The target is a heavy-metal-associated domain-containing protein from a Rhodocyclaceae bacterium.

Target sequence: MNTARFRVAATILSLAQLFAAPGAAIAEAPAPATVVRHTLHVEGMVGDSCPVLITAALRHVDGIHHVEASYATRSATVEYDPGRIGLQRIRRTILRQAGFETTVAQ

Starting antibody Fv, numbered sequentially along each chain: VH: DVKLVESGGGLVKLGGSLKLSCAASGFDVLLSTMSWVRQTPEKRLELVATIYALSNVTYHPDTMKGRFTISRDNAKNTLYLQMSSLKSEDTALYYCARSDEESPQYFVYWGQGTTLTVSS VL: DVVMTQTPLSLPVSLGDPASISCRSSQSLLNSDGDNLLHWYLQKPGQSPKLLIYKASNRASGVPDKFSGSGSGTDFTLKISRVEAEDQGVYFCSQGSRYPITFGGGTKLEIK

Predicted complex (target, then binder):
Amino acid sequence: MNTARFRVAATILSLAQLFAAPGAAIAEAPAPATVVRHTLHVEGMVGDSCPVLITAALRHVDGIHHVEASYATRSATVEYDPGRIGLQRIRRTILRQAGFETTVAQ
Amino acid sequence: DVKLVESGGGLVKLGGSLKLSCAASGFDVLLSTMSWVRQTPEKRLELVATIYALSNVTYHPDTMKGRFTISRDNAKNTLYLQMSSLKSEDTALYYCARSDEESPQYFVYWGQGTTLTVSS
Amino acid sequence: DVVMTQTPLSLPVSLGDPASISCRSSQSLLNSDGDNLLHWYLQKPGQSPKLLIYKASNRASGVPDKFSGSGSGTDFTLKISRVEAEDQGVYFCSQGSRYPITFGGGTKLEIK
């Protein structure tokens, strides 16, 4: 909770600054701001149902914010908190839960 | 045979600056989450800074922000801690540490540390 | 920040006796995967810390099975079944559930 107080000291011919009344609003703590995004190449995808297996495998894994998987590009893009989970854990989870080997593409 | 060797510690005046180095071998620093952890004269361990694997994303605790900057040089396989506006409470033994590849919340490898002493 | 409290601060132990160290956190360390993000380190005299136990109960590579960790949520214990001279040092617990990673104050284990 940080409020900036400004005093209006300007005359008519100057750009006046207004007091911000102290509203003791507690600033909402944002979700952890740390997010990293990586795209994995996914080997062995054979149809449109394979992306669903990948997103299901990573659903609710601690530290994962977003997963997009695509049969068209044979890839999975993961947004995650790098302080909560490492990329090697994500790759192992895809292998064990969805059955796909991966490599780091970008 | 993972090895971490810290250097660059010494005696610095209040308000001064110093840059610590951590030479790494046996792995690529880019591929690992790397941290600086310090041990105070009272033997307390404190996280100083983290740089996350495969990114330029860093974390600094609030007490360190604006004064300490973690960085790495991938070509030299070296981690750095740039410190400025040093205070007496910054006197400590500074360790370079490498996190686990799957769970970055704990440290698997530690260097031997380099000592910073801040004098008035 | 998550506060980590270790007891006892000093632990004199007879050679060959068991030892037990308590670590309590100000908040639950259980994550959504069911992991307890509580870790133990041993710092032997003149050495840097070394990982002993991770995620409450898993021994790090090369750690003998005389070391065992247990607990969940906020209360954790490290046990040593038979203390030997090489087990002397300071034991630290650490949490990784929330940033910044924080450490307990340490427990100094000595042979009496």

None of these binders has been made or tested, and all structures and binding effects are computed predictions.

Q: VL Tyr99, in CDR-L3, rests against target Gly83. What does VL Y99R do to the starting design?

A: The variant ranks higher and becomes the reference, the design on which further edits are made. Arg99 forms a salt bridge with target Asp81 and touches target Thr34, while VL Asn31 gains a hydrogen bond to target Asp62. The likely benefit is a long, positive side chain that can pair with an exposed carboxylate.

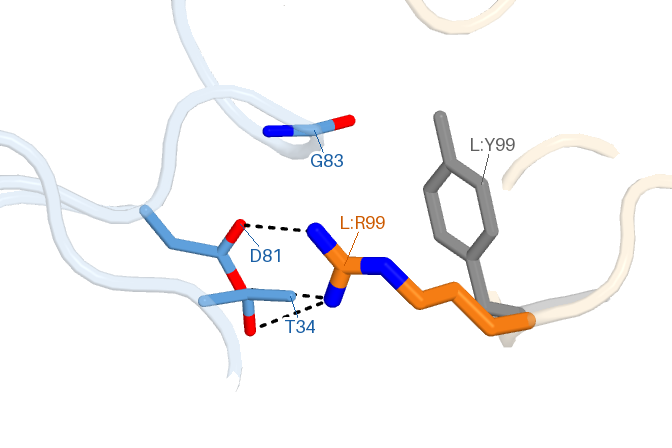
VL Y99R near target Thr34, Asp81 and Gly83, with the old side chain gray, the new one orange and target residues blue. Only one of the repeated predictions is pictured each time, with dashes for its possible hydrogen bonds; the discussion ignores those that don't recur across predictions.

Q: VH Glu102, in CDR-H3, bonds backbone to backbone with target Gly86, lies against target Gln88, Arg89 and Arg92, and forms a salt bridge with Arg92. VL Arg99 pairs with target Asp81. How does VH E102Y + VL R99L fare?

A: It is far inferior by the score. Tyr102 keeps the backbone bond and the packing but has no charge to offer Arg92, and Leu99 makes no lasting contact. Losing the salt bridges probably explains the drop, though the cost cannot be divided between the edits.

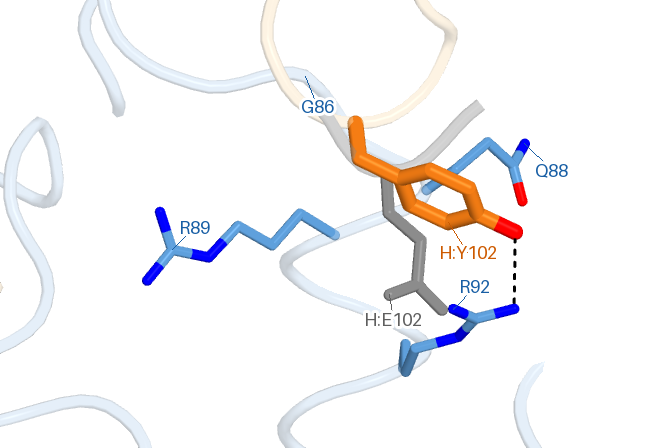
VH E102Y beside target Gly86, Gln88, Arg89 and Arg92.

Q: In CDR-L1, VL Asn31 and Ser32 both hydrogen-bond to target Asp62. What follows from VL N31Y + S32R?

A: The pair underperforms in silico. Tyr31 hydrogen-bonds to target Asp62 and Arg84, but Arg32 finds no steady partner, and neighbouring VL Asp33 loses its hold on Asp62. Bulkier side chains may disturb the fit of the loop as a whole.

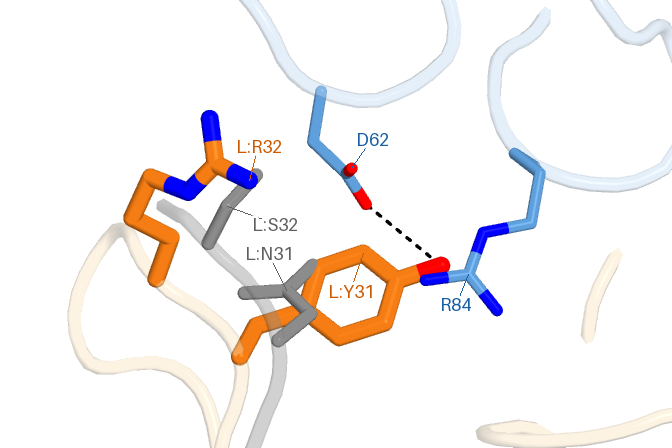
VL N31Y + S32R with target Asp62 and Arg84.

Q: VL Ser32 donates a hydrogen bond to target Asp62. What about VL S32N alone?

A: The ranking is about the same, and the reference keeps serine. Asn32 bonds to Asp62 through both backbone and side chain, while VL Asn31 loses its own bond there. This looks like an even trade between neighbours.

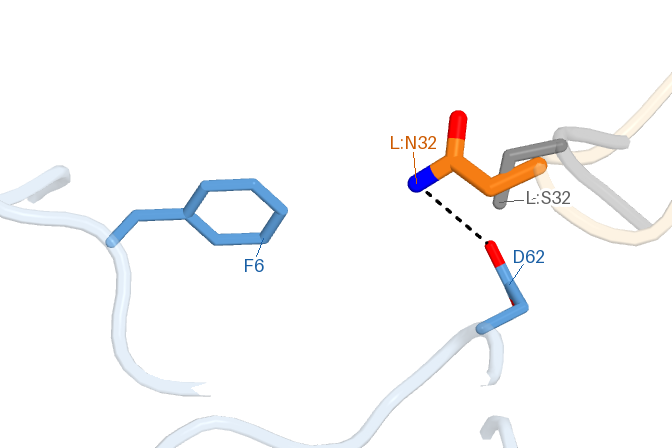
VL S32N with target Phe6 and Asp62.

Q: VH Glu102 pairs with target Arg92. VL Asp33 pairs with target Arg89 and bonds to the backbone of target Asp62, close to that residue's negative charge. What is the effect of VH E102D + VL D33N?

A: The variant is predicted to bind more weakly. The shorter Asp102 keeps its salt bridge and backbone bond but no longer packs against target Gln88 or Arg92. Asn33 keeps its bond to the Asp62 backbone and removes the charge repulsion, yet gives up the Arg89 salt bridge. Either loss could outweigh that relief.

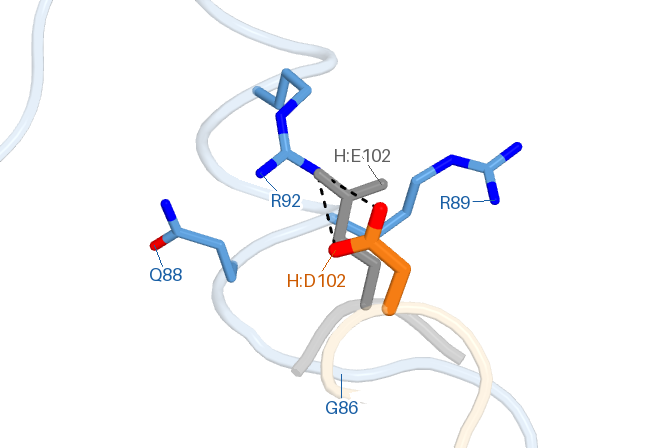
VH E102D beside target Gly86, Gln88, Arg89 and Arg92.

Q: VH Leu30, in CDR-H1, has no regular contact with the target. VH Leu54, in CDR-H2, touches target His38 and bonds to it through its own backbone. How does VH L30Y + L54Y compare?

A: It outperforms the reference in silico, and both edits are carried forward. Tyr54 keeps the His38 contacts, extends to target Leu87 and Val104, and hydrogen-bonds to target Gln88. Tyr30 still has no steady partner. A ring with a polar tip plausibly suits this partly hydrophobic patch, but the paired edits leave the source of the gain unproven.

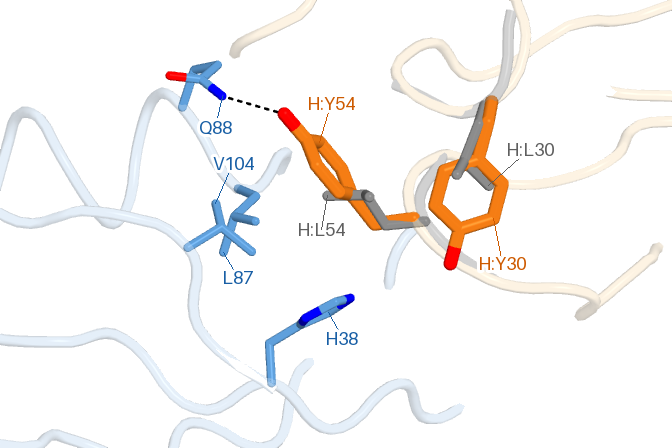
VH L30Y + L54Y with target His38, Leu87, Gln88 and Val104.

Q: VH Leu31, also in CDR-H1, makes no sustained target contact. What comes of VH L31Y?

A: The score hardly moves, so leucine stays. Tyr31 only grazes target Gln106, probably too little contact to matter.

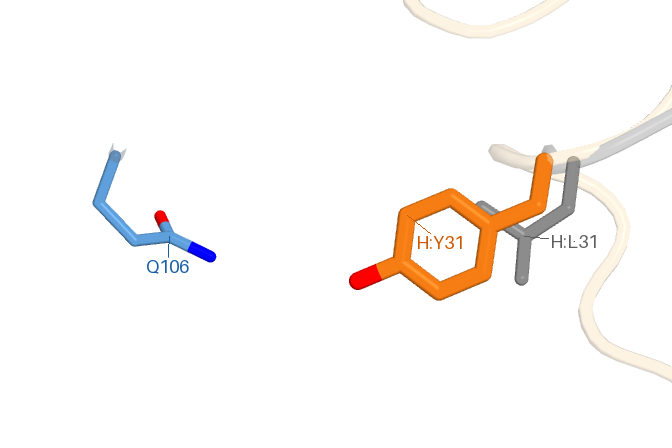
VH L31Y near target Gln106.

Q: In CDR-H2, VH Tyr52 lies against target Thr34, Pro82 and Gly83, and VH Ser55 against target Val36. How does VH Y52F + S55T rank?

A: It ranks lower. Phe52 still covers Pro82 and Gly83 but loses Thr34, while Thr55 stays on Val36. The missing hydroxyl may shorten the ring's useful reach, or the branched threonine may fit less well.

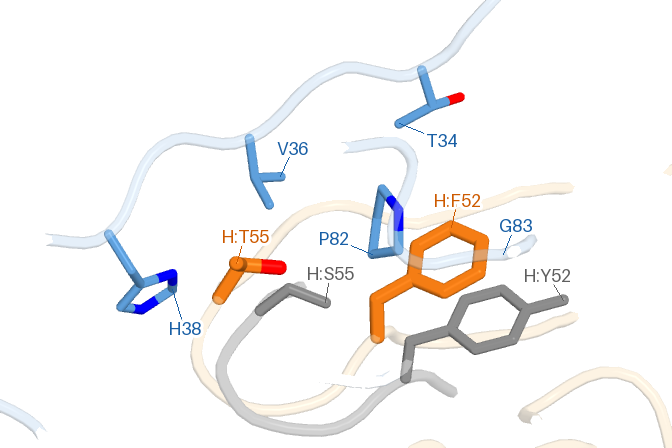
VH Y52F + S55T among target Thr34, Val36, His38, Pro82 and Gly83.

Q: VH Tyr52 covers target Thr34, Pro82 and Gly83, and VL Asn31 hydrogen-bonds to target Asp62. What is predicted for VH Y52H + VL N31R?

A: Much weaker binding is predicted. His52 bonds to the backbone of Pro82 but loses Thr34 and Gly83. Arg31 touches Asp62 without bonding to it and sits near the like charge of target Arg89. VL Ser32 and Asp33 also lose their bonds to Asp62. The smaller ring and the disrupted light-chain loop may both contribute.

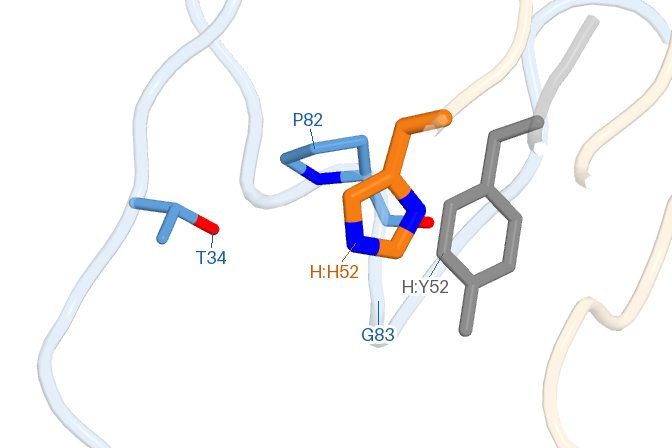
VH Y52H with target Thr34, Pro82 and Gly83.

Q: VL Asn31 bonds to target Asp62, and VL Arg99 to target Asp81. What happens with VL N31L + R99L?

A: The variant falls far below the reference in the ranking. Leu31 merely brushes target Asp62 and Arg84, Leu99 has no stable contact, and VL Ser32 and Asp33 again lose their bonds to Asp62. Leucine's side chain cannot hydrogen-bond, which probably makes it a poor partner for these acidic sites.

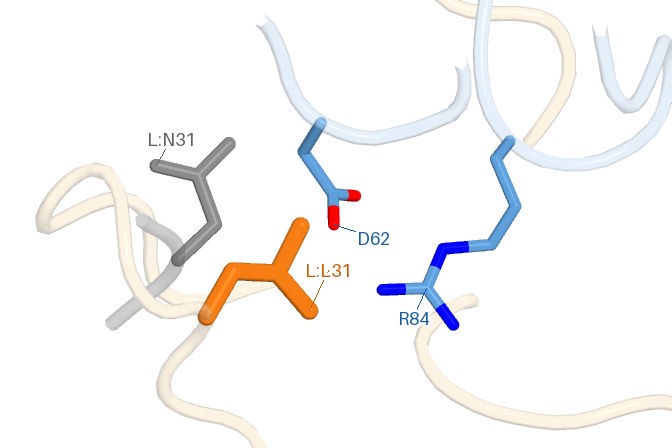
VL N31L near target Asp62 and Arg84.

Q: VL Arg98, in CDR-L3, has no steady target partner. Does VL R98H change the prediction?

A: Not appreciably, and arginine is retained. His98 is likewise out of contact, which suggests that this side chain contributes little directly. VL Asn31 loses its bond to target Asp62 at no evident net cost.

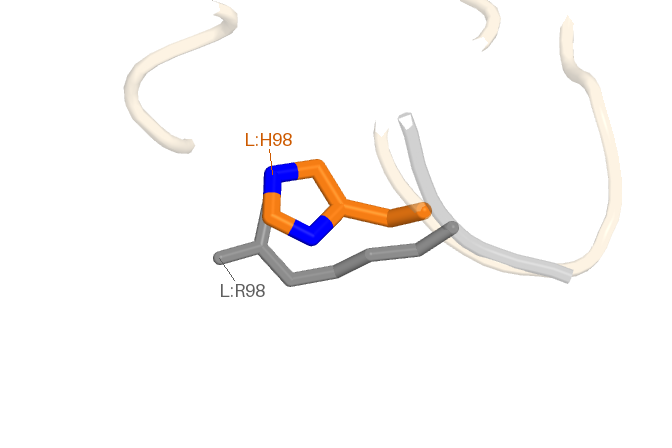
VL R98H, with no target residue close enough to draw.

Q: VH Ser55 touches target Val36, and VH Glu101, in CDR-H3, touches target Gln88. How does VH S55L + E101T do?

A: It is inferior by the score. Leu55 adds contact with target Pro82 and Thr101 stays on Gln88, but VH Tyr52 loses target Thr34 and VH Tyr54 loses its backbone bond to target His38. Leucine may crowd CDR-H2, although the lost charge at VH 101 could also matter.

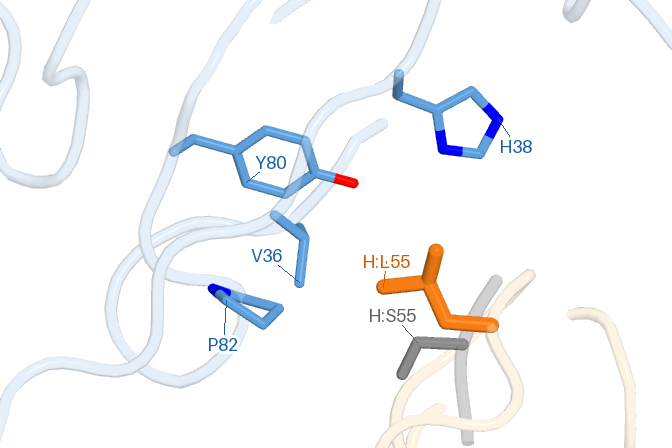
VH S55L with target Val36, His38, Tyr80 and Pro82.

Q: With VH Ser55 on target Val36 and VL Arg99 paired to target Asp81, what does VH S55D + VL R99P bring?

A: These edits are expected to hurt considerably. Asp55 trades the Val36 contact for a hydrogen bond to target His38, and Pro99 makes no persistent contact. The lost salt bridge is a likely cause, and a charge beside the hydrophobic valine may add to the cost.

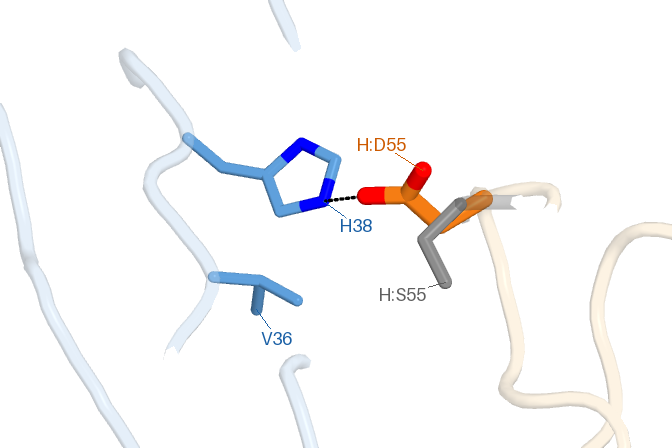
VH S55D near target Val36 and His38.

Q: VH Tyr54 contacts target His38, Leu87, Gln88 and Val104, while VL Arg99 pairs with target Asp81. Where does VH Y54N + VL R99H land?

A: It ranks much lower. Asn54 keeps the backbone bond to His38 and touches Leu87, but loses the remaining contacts. His99 hydrogen-bonds to Asp81 and touches target Gly83, and VL Arg98 now lies near the like charge of target Arg84. A mostly neutral histidine may be a weak substitute for arginine, though the smaller residue at VH 54 could share responsibility.

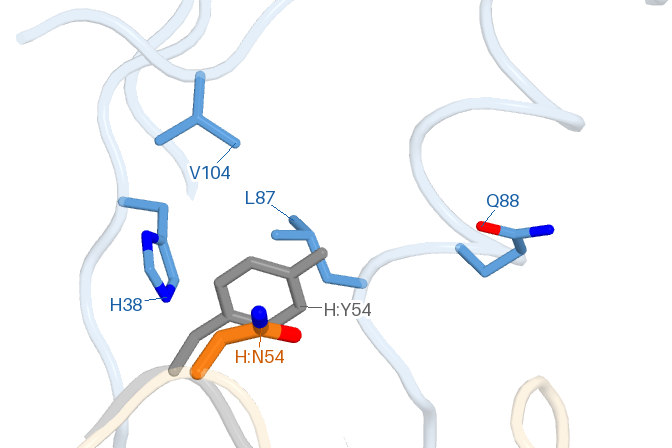
VH Y54N with target His38, Leu87, Gln88 and Val104.

Q: VH Pro104, in CDR-H3, nestles against target Gly83, Arg84 and Ile85. VL Asp33 engages target Asp62 and Arg89. What results from VH P104D + VL D33M?

A: The pair underperforms badly in silico. Asp104 leaves the proline's contacts for a salt bridge with Arg89, which Met33 scarcely reaches. VH Glu102 gains a bridge to Arg89 too but loses packing on target Gln88 and Arg92, and VH Gln105 loses its bond to the Arg84 backbone. The new charge pairs apparently cannot repay the lost fit of both loops.

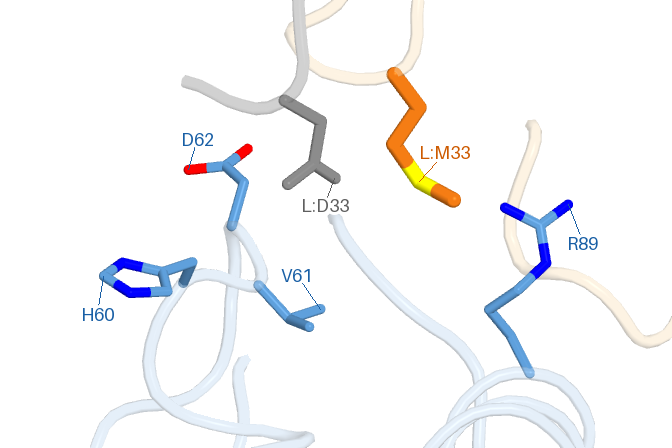
VL D33M with target His60, Val61, Asp62 and Arg89.

Q: VH Pro104 sits on the target loop from Gly83 to Ile85. What does VH P104W do by itself?

A: It is predicted to bind far more weakly. The complex cannot be modelled with confidence, so no new contacts can be assigned. Tryptophan may be too large for the site, and removing proline may also loosen CDR-H3.

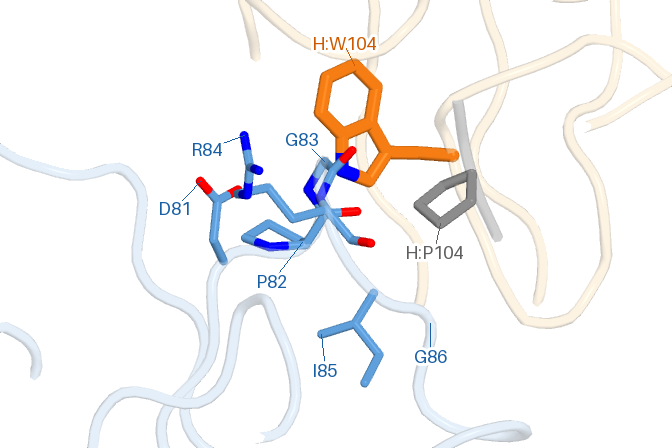
VH P104W overlaid on the reference pose, with target Asp81 through Gly86.

Q: VH Tyr54 touches target His38, Leu87, Gln88 and Val104, and VH Glu101 touches target Gln88. How does VH Y54E + E101D compare?

A: It ranks about level with the reference, which is kept. Glu54 retains only the backbone bond to His38, and Asp101 stays on Gln88. The contacts do not explain why losing the tyrosine's packing has no clear cost, and they caution against treating that ring as essential.

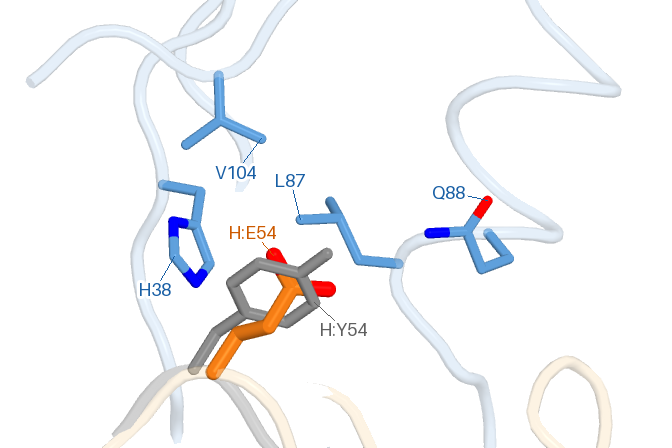
VH Y54E with target His38, Leu87, Gln88 and Val104.

The best design overall carries VH L30Y + L54Y and VL Y99R. It ranks far higher than the starting design, and its interface is modelled with confidence.

Final sequence: VH: DVKLVESGGGLVKLGGSLKLSCAASGFDVYLSTMSWVRQTPEKRLELVATIYAYSNVTYHPDTMKGRFTISRDNAKNTLYLQMSSLKSEDTALYYCARSDEESPQYFVYWGQGTTLTVSS VL: DVVMTQTPLSLPVSLGDPASISCRSSQSLLNSDGDNLLHWYLQKPGQSPKLLIYKASNRASGVPDKFSGSGSGTDFTLKISRVEAEDQGVYFCSQGSRRPITFGGGTKLEIK

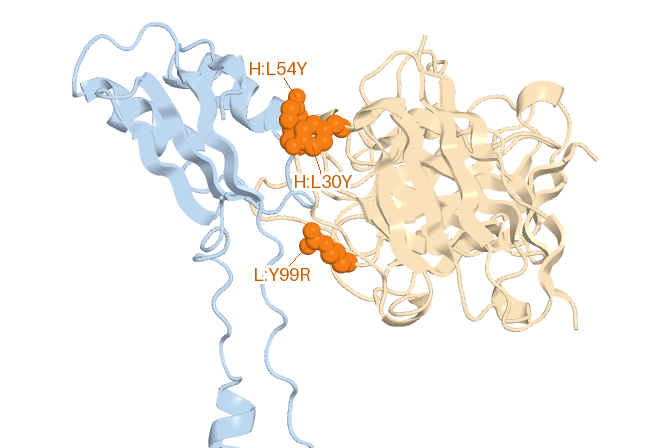
The whole final complex, with the target pale blue, the binder pale orange and side chains that differ from the start as orange spheres.

For this target, the predictions favor matched charges around a closely fitted CDR-H3. They favor arginine at VL 99 for target Asp81, glutamate at VH 102 for target Arg92, and aspartate at VL 33 for target Arg89. Compact proline at VH 104 suits the target's Gly83 to Ile85 loop, with VH Gln105 and VL Ser97 bonding to target Arg84. Small polar residues at VL 31 and 32 suit target Asp62.

In CDR-H2, the predictions favor tyrosine at VH 52 over target Pro82 and Gly83, and serine at VH 55 beside target Val36. Tyrosine is a good choice at VH 54, although glutamate ranks similarly when paired with aspartate at VH 101. VH 31 and VL 98 tolerate the edits tried.

The predictions argue against removing salt bridges, putting bulky or hydrophobic residues at VL 31, and replacing VH Pro104, especially with tryptophan. Most of these preferences rest on paired edits, so the clearest evidence is for VL Arg99 and VH Pro104.